Client: The target is a TetR/AcrR family transcriptional regulator C-terminal domain-containing protein from Limosilactobacillus agrestis. Its site is largely helical, with both hydrophobic and charged residues.

Target sequence: MKAAFSEDHQYFLQDLKNKQALWQQYTILLTTVLTPINRERQLFRVLLSANGDAHFKQQLWKLVADEIDTRVDLYNAPFTDKLPRHYALVMNVDGLIGLIEAWLNNPHPESVEHFSQILTASQLIAPLNLLEEN

Starting 83-residue minibinder: EDAVAELLREAKADGDEEAVEAALARYFKVKIAEIEEAEEEAEEEEEEDDDDDDDEPRLTPAQWKIVRGLVEAMIFFRYVLSN

Co-folded model of the target and the binder:
């Protein structure tokens, strides 16, 4: 069975070309969502700032937590066992929110499209591999 | 949306990566259309003068749909790549 899928691996590598198109569609989704946020940069910068509205941050975290609980139940997809679940959630969610906050605070920000590519790439890079050498 | 989630769940259970990719492509198209609709709806809501002086910033219902879309994109991407 796996040997038959080795031949399908050759066709799967051709499908990686199609996965690149899928990655681009995901990036387009991010661009679509970030475009109206970018139009209201000052509002979202204030909401996410250190002196920002704690109620908004709590609502955002509640929304994230509710969506994760729904998706875990729906997909029966457990988190990694390499971290306690709570910390895995914090790492993923705070990392992405932190990137968005950094972009909103950047006085010379990347375009929405370019930043969407950065967000997409951030999902693929392990933290250790963020180091440039070797 | 629910139909896409069921397709994705079944494709992942079967180990059928081509079906997973097809379900994801459909999901992204649906979500992009939803966000574009929400953005259009947000533009229409700007005409309402609901200037509340609460101590928290107010997002319109359409703006909350956009924020929900961002959250879903961040989380759904993770479910796709778990494995």

Consultant: None of these binders has been made or tested; structures and outcomes alike are computed. Edits are always in the binder, and their contact partners belong to the target.

Client: Binder F28 rests on target L22, Q25, Y26 and L29, L70 on V33 and I100, and F76 grazes R71 and Y75. Do F28I, L70K and F76W sacrifice binding strength?

Consultant: Yes, the predicted loss is large, with no reliable pose. Burying lysine's charge among hydrophobic residues is a plausible cause.

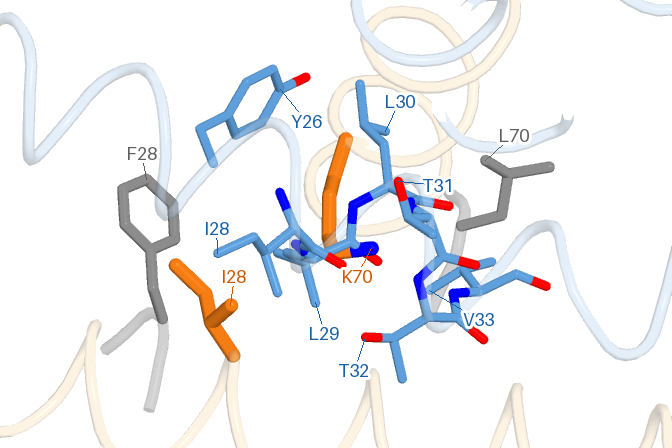
F28I and L70K overlaid on the earlier pose near target L29 and V33, with old side chains gray, new ones orange and target residues blue. In every panel, a dashed line is a polar contact in that particular model; the discussion ignores those that don't recur across predictions.

Client: Binder A73 touches target Y26 and L29, I75 meets V64 and E67, and Y79 contacts R71, V72, Y75 and A77. Where do A73G, I75M and Y79L land?

Consultant: Below the working design in predicted binding. M75 reaches target F79 and L89, but G73 loses L29, and L79 keeps only A77. Losing tyrosine's ring and its hydrogen bond to the V72 backbone may matter.

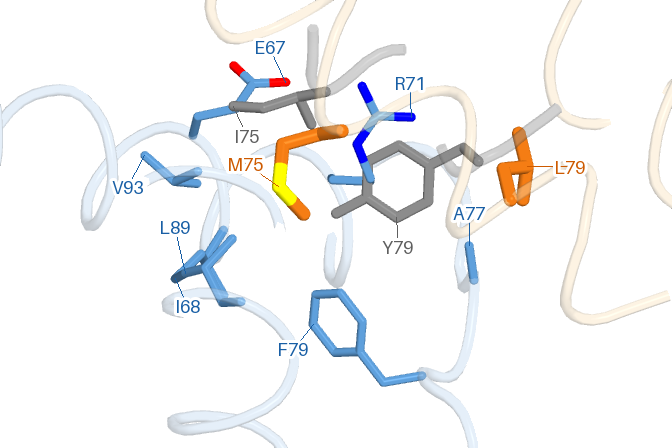
I75M and Y79L near target R71, A77 and F79.

Client: What's the verdict on A5K, I32V and R68K? Binder A5 touches target L74, I32 meets I28 and L29, and R68 meets L63.

Consultant: Indifferent: no real predicted change. V32 trades I28 for T32, K5 approaches like-charged R71, and K68 only skims L63. These shifts seem tolerable.

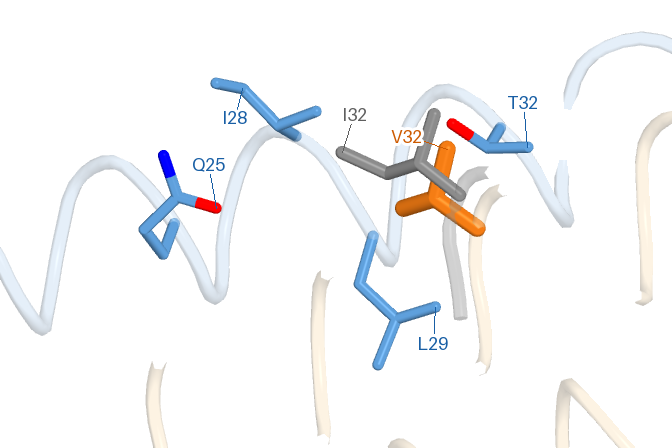
I32V near target I28, L29 and T32.

Client: Binder E43 grazes target R39, L59 nestles among L43, F44, L47 and F56, and Y79 lies against Y75. Do E43N, L59K and Y79W leave binding unchanged?

Consultant: No, predicted binding falls sharply, leaving no dependable pose. Lysine probably suits that hydrophobic cluster poorly, and tryptophan may crowd its neighbors.

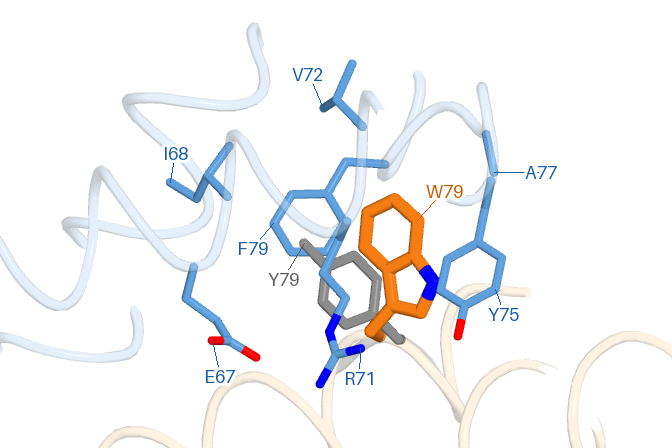
Y79W near target R71, Y75 and A77.

Client: Classify E21L, L24H and F76E. Binder E21 brushes target N18, L24 touches L22, and F76 grazes R71 and Y75.

Consultant: Neutral, as predicted. L21 makes glancing contacts and H24 keeps L22. E76 gains a salt bridge to R71 and a hydrogen bond to Y75, so the contacts don't explain the standstill.

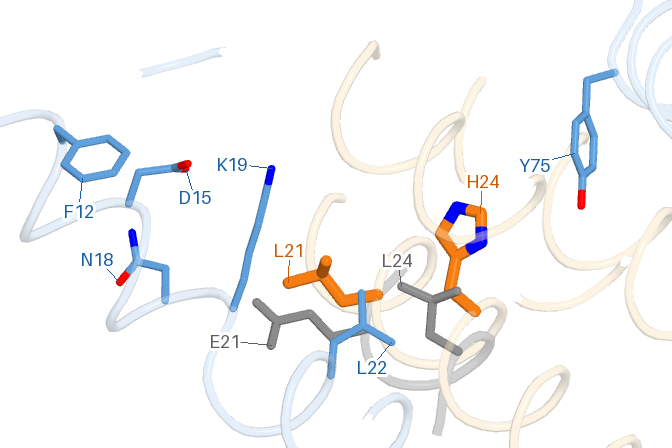
E21L and L24H near target N18, K19 and L22.

Client: Should we expect improvement from M74Y, F76D and V80F? Binder M74 touches target L96, F76 still grazes R71 and Y75, and V80 has no lasting partner.

Consultant: Yes, a large improvement is expected, and all three enter the working design. Y74 adds L119 and Q123, D76 forms a salt bridge with R71 and hydrogen-bonds to Y75, and F80 stays unengaged. Glutamate made the same bonds without a net gain, so tyrosine's broader packing may contribute, though no edit is isolated.

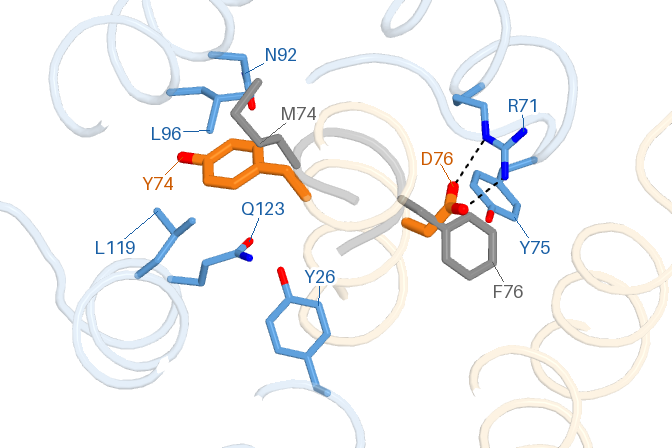
M74Y and F76D near target R71, Y75, L96 and Q123.

Client: Binder F77 touches target Y26 and Q123, while E17 and E48 lack steady partners. Do E17R, E48A and F77M sacrifice strength?

Consultant: No, predicted strength is preserved, though the edits aren't kept. M77 holds both contacts and adds L30 and T120, suggesting a flexible hydrophobic chain can replace the ring.

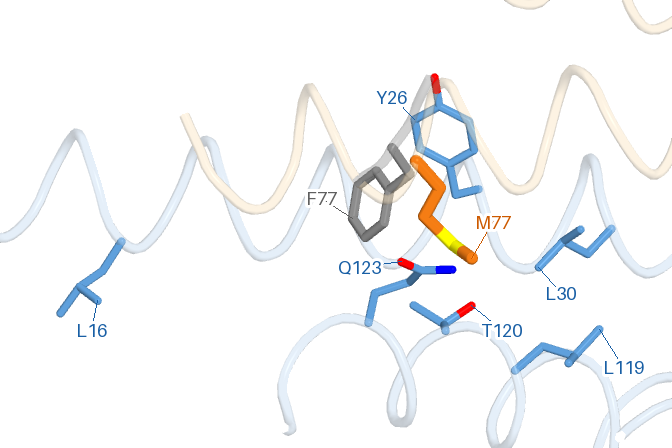
F77M near target Y26, L30 and Q123.

Client: Where do Y27F, R58K and L70I land? Binder Y27 skims target L29 and R71, R58 skims L43, and L70 sits against V33, L34 and I100.

Consultant: Far below the working design in predicted binding, with no trustworthy pose. Isoleucine branches closer to the backbone and may fit badly, but the other edits could share the blame.

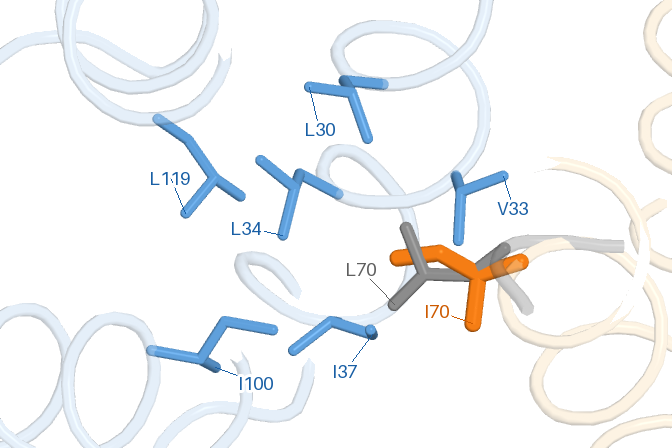
L70I near target V33, L34 and I100.

Client: What's the verdict on A25S, L70K and Y79W? Binder A25 is unengaged, L70 occupies that same pocket, and Y79 touches target Y75 and A77.

Consultant: Unfavorable: much weaker predicted binding, without a credible pose. L70K and Y79W each appear in earlier steep losses, so buried charge, excess bulk or both may be responsible.

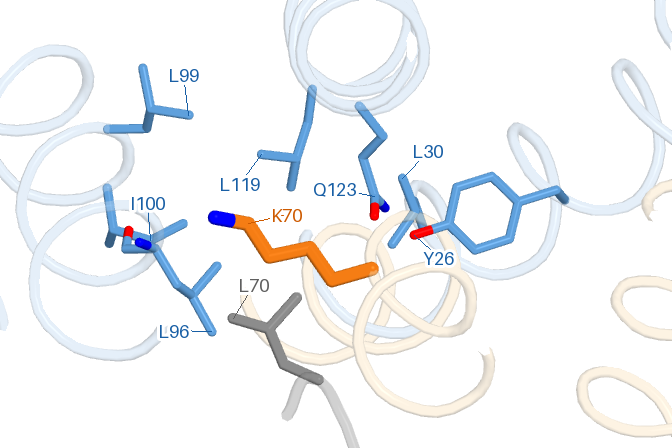
L70K overlaid on the earlier pose near target L30, L96 and I100.

Client: Binder R9 hydrogen-bonds to target L74's backbone, I32 touches L29, and I66 meets P36 and I37. Do R9K, I32T and I66F leave binding unchanged?

Consultant: No, computed binding drops steeply and the pose is uncertain. Phenylalanine might overfill its space, while lysine might miss arginine's hydrogen bond.

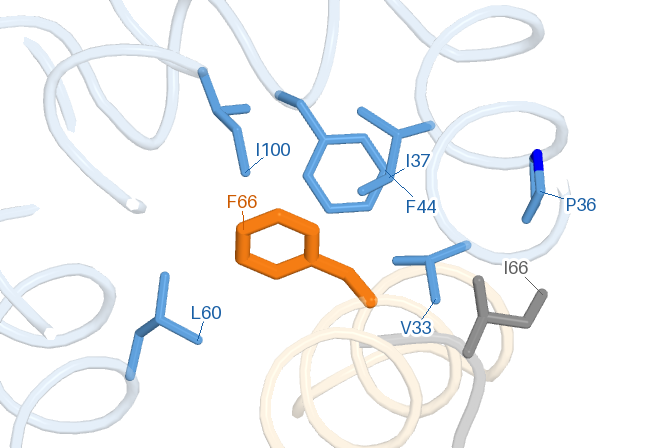
I66F near target P36, I37 and F44.

Client: Classify A42M, E56P and E72Q. Binder A42 is unengaged, loop residue E56 lies near target D53, and E72 pairs with R71 but adjoins E67.

Consultant: Affinity-enhancing by prediction, and all three join the working design. M42 reaches P36, P56 has no regular partner, and Q72 gives up the salt bridge but hydrogen-bonds to E67. Relieving repulsion between acids plausibly helps, as may the added packing.

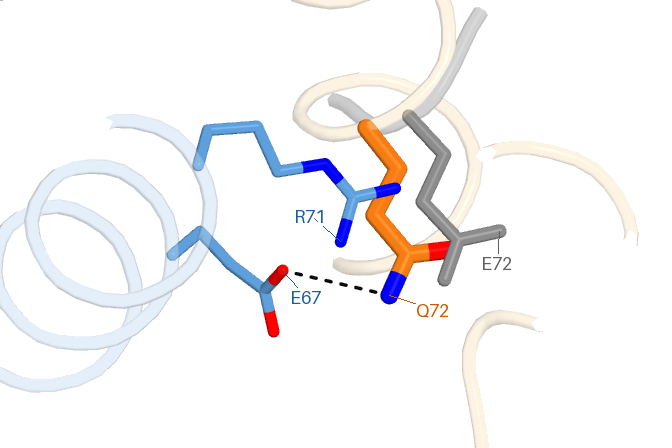
E72Q near target E67 and R71.

Client: Binder A25 brushes target Q25, E43 is unengaged, and V67 touches F44. Should A25K, E43D and V67A improve things?

Consultant: No, expect a decline. K25 skims A21 and L22, and D43 pairs with R39, but A67 loses F44. The missing hydrophobic contact may outweigh the new salt bridge.

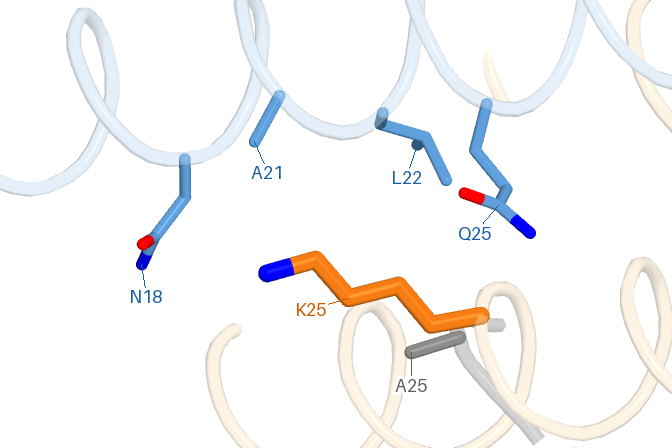
A25K near target A21, L22 and Q25.

Client: Binder F28 and A73 both touch target L29, and I66 meets V33, P36 and I37. Do F28Y, I66D and A73F sacrifice strength?

Consultant: Yes, heavily, in a prediction with no settled pose. Aspartate would bring charge onto a nonpolar patch, and phenylalanine may not fit alanine's space.

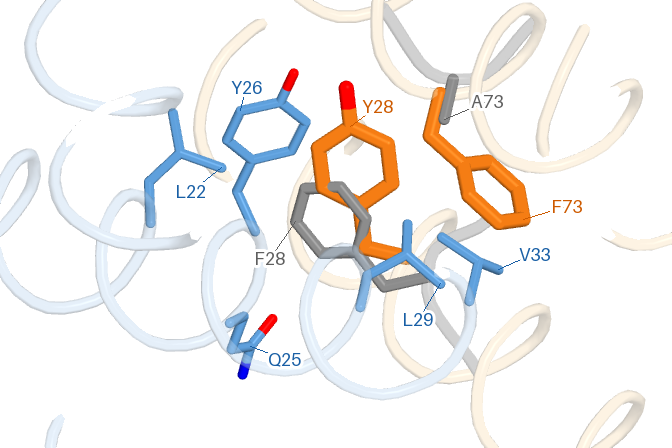
F28Y and A73F near target Y26 and L29.

Client: Where do E17Q, L59G and L70M land? Binder E17 pairs with target K19, L59 fills the cluster around F44, and L70 touches V33 and L96.

Consultant: Below the working design, as modelled. Q17 loses the salt bridge, G59 merely brushes L47 and F56, and M70 swaps L96 for I100. Removing the loop's hydrophobic anchor is a likely cost.

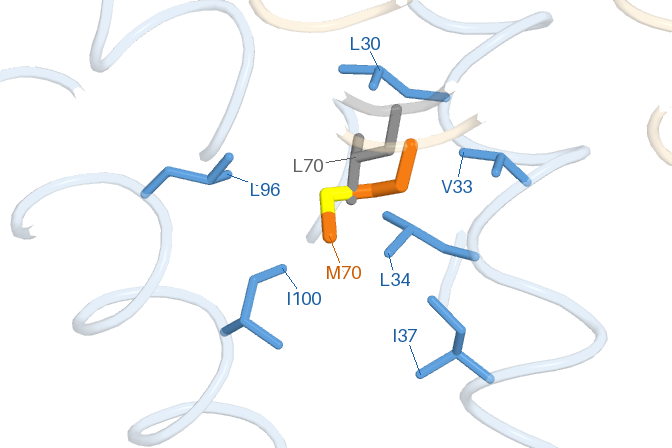
L70M near target V33, L96 and I100.

Client: Binder I32 touches target L29, Q63 grazes E40 and L43, and W64 spans F56, Q59, L60 and L63. What's the verdict on I32Y, Q63N and W64Y?

Consultant: Unfavorable: far weaker predicted binding. Y32 adds T32 and N63 reaches F44, but Y64 keeps only L63, and binder L59 loses L43 and F44. The smaller ring probably cannot cover tryptophan's patch.

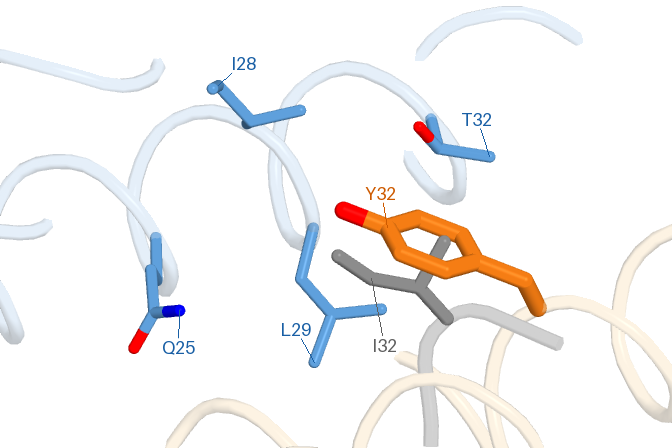
I32Y near target L29 and T32.

Client: Do A5N, A25L and V71A leave binding unchanged? Binder A5 skims target R71, L74 and Y75, A25 skims Q25, and V71 touches L63 and E67.

Consultant: No, predicted binding goes down. N5 stays peripheral and L25 settles against L22 and Q25, but A71 hardly reaches L63 and V64, perhaps leaving a gap.

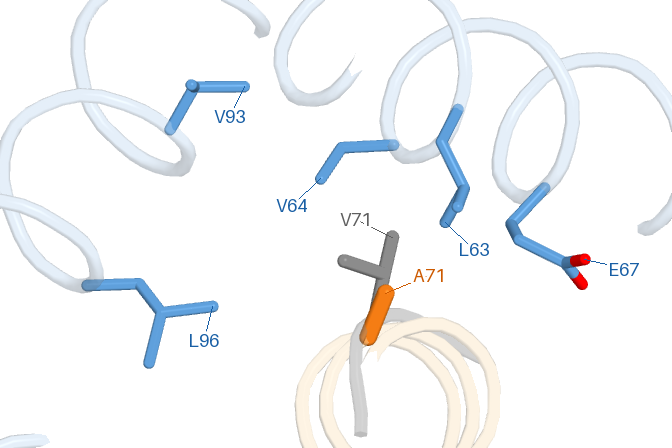
V71A near target L63, V64 and E67.

Client: Classify Y27W, L70M and Q72M. Binder Y27 grazes target L29, L70 meets V33 and L96, and Q72 hydrogen-bonds to E67.

Consultant: Strongly affinity-reducing, by prediction. W27 only brushes R71, M70 again trades L96 for I100, and M72 loses the hydrogen bond. Both the lost bond and the shifted packing could contribute.

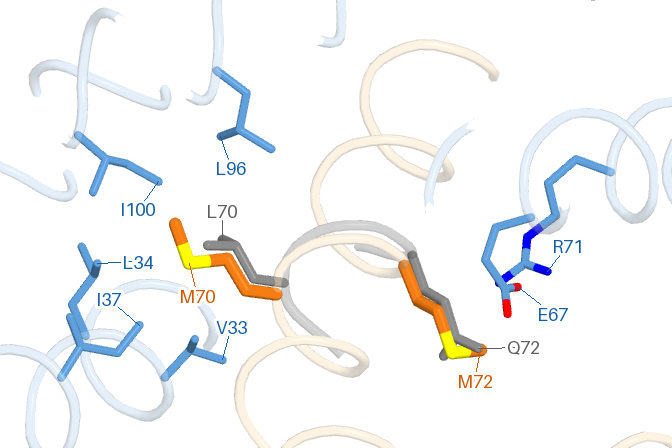
L70M and Q72M near target V33, E67 and I100.

Client: Binder R9 touches target L74 and Y75, E21 touches L22, and L70 meets V33 and L96. Should we expect improvement from R9W, E21H and L70Y?

Consultant: No, expect weaker binding. W9 trades L74 for A77, H21 adds K19, and Y70 adds L30 and I100. Elsewhere, binder D2 loses its salt bridge to R71 and W64 loses L60, so added bulk may displace the binder.

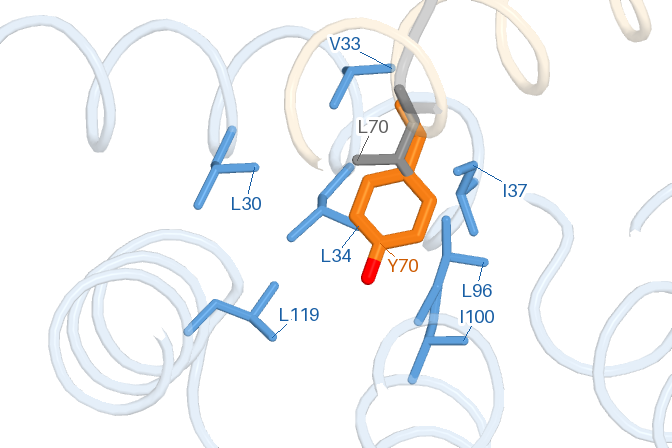
L70Y near target L30, V33, L96 and I100.

Client: Binder E6 grazes target L74, I35 touches T32 and V33, and E39 meets P36 and pairs with R39. Do E6D, I35V and E39Q sacrifice strength?

Consultant: Yes, a large loss is predicted. D6 disengages, V35 keeps its partners, and Q39 loses the salt bridge. That charge may matter, but binder E46 picks up R39, so the contacts don't fully explain the drop.

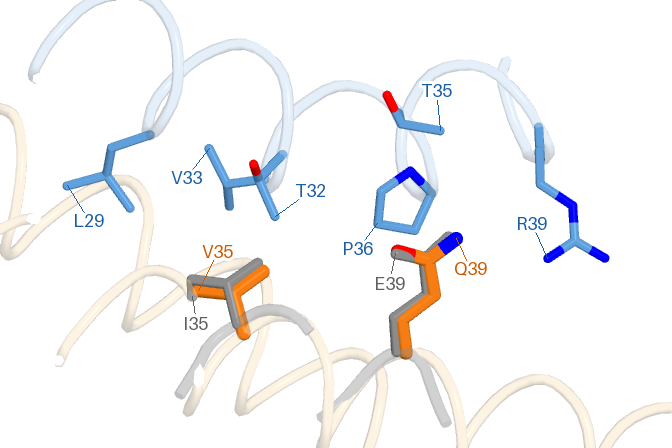
E39Q and I35V near target T32, V33, P36 and R39.

Client: Which design comes out best overall?

Consultant: The one carrying A42M, E56P, E72Q, M74Y, F76D and V80F, predicted to bind far better than the start, with a confidently modelled interface.

Final sequence: EDAVAELLREAKADGDEEAVEAALARYFKVKIAEIEEAEEEMEEEEEEDDDDDDDPPRLTPAQWKIVRGLVQAYIDFRYFLSN

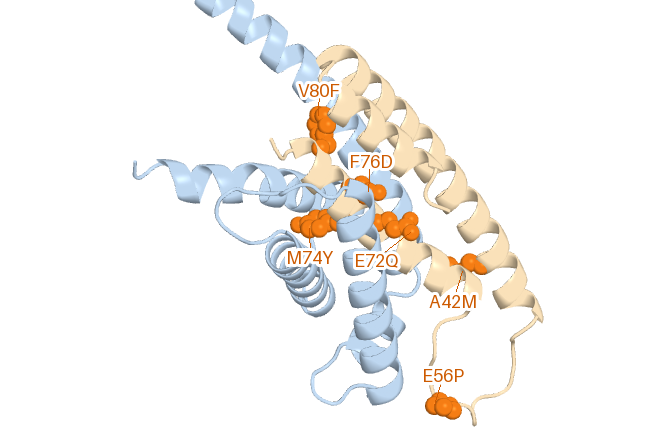
The final complex, with the target pale blue, the binder pale orange and side chains differing from the start as orange spheres.

Client: What does this target want from a binder?

Consultant: The predictions favor closely fitted hydrophobic side chains, although grouped edits leave individual roles uncertain. On the binder's second helix, F28, I32 and I35 follow the target from L22 to V33. Binder L59, in the loop, and W64 and V67, on the third helix, cover the region around target F44 and F56. Binder I66, L70, V71 and I75 continue that packing, while Y74 reaches from target L96 to Q123.

At the polar positions, they favor matched partners: acids at binder 39 and 76 facing target R39 and R71, glutamine at 72 beside target E67, and no acid at 56 near target D53. Valine at binder 32 and methionine at 77 appear tolerated.

They disfavor charge at binder 59, 66 or 70, smaller side chains at 59, 64, 67 or 71, and bulky rings at 66 or 73. They also favor keeping binder L70 and Y79, since every design replacing either is predicted to bind worse.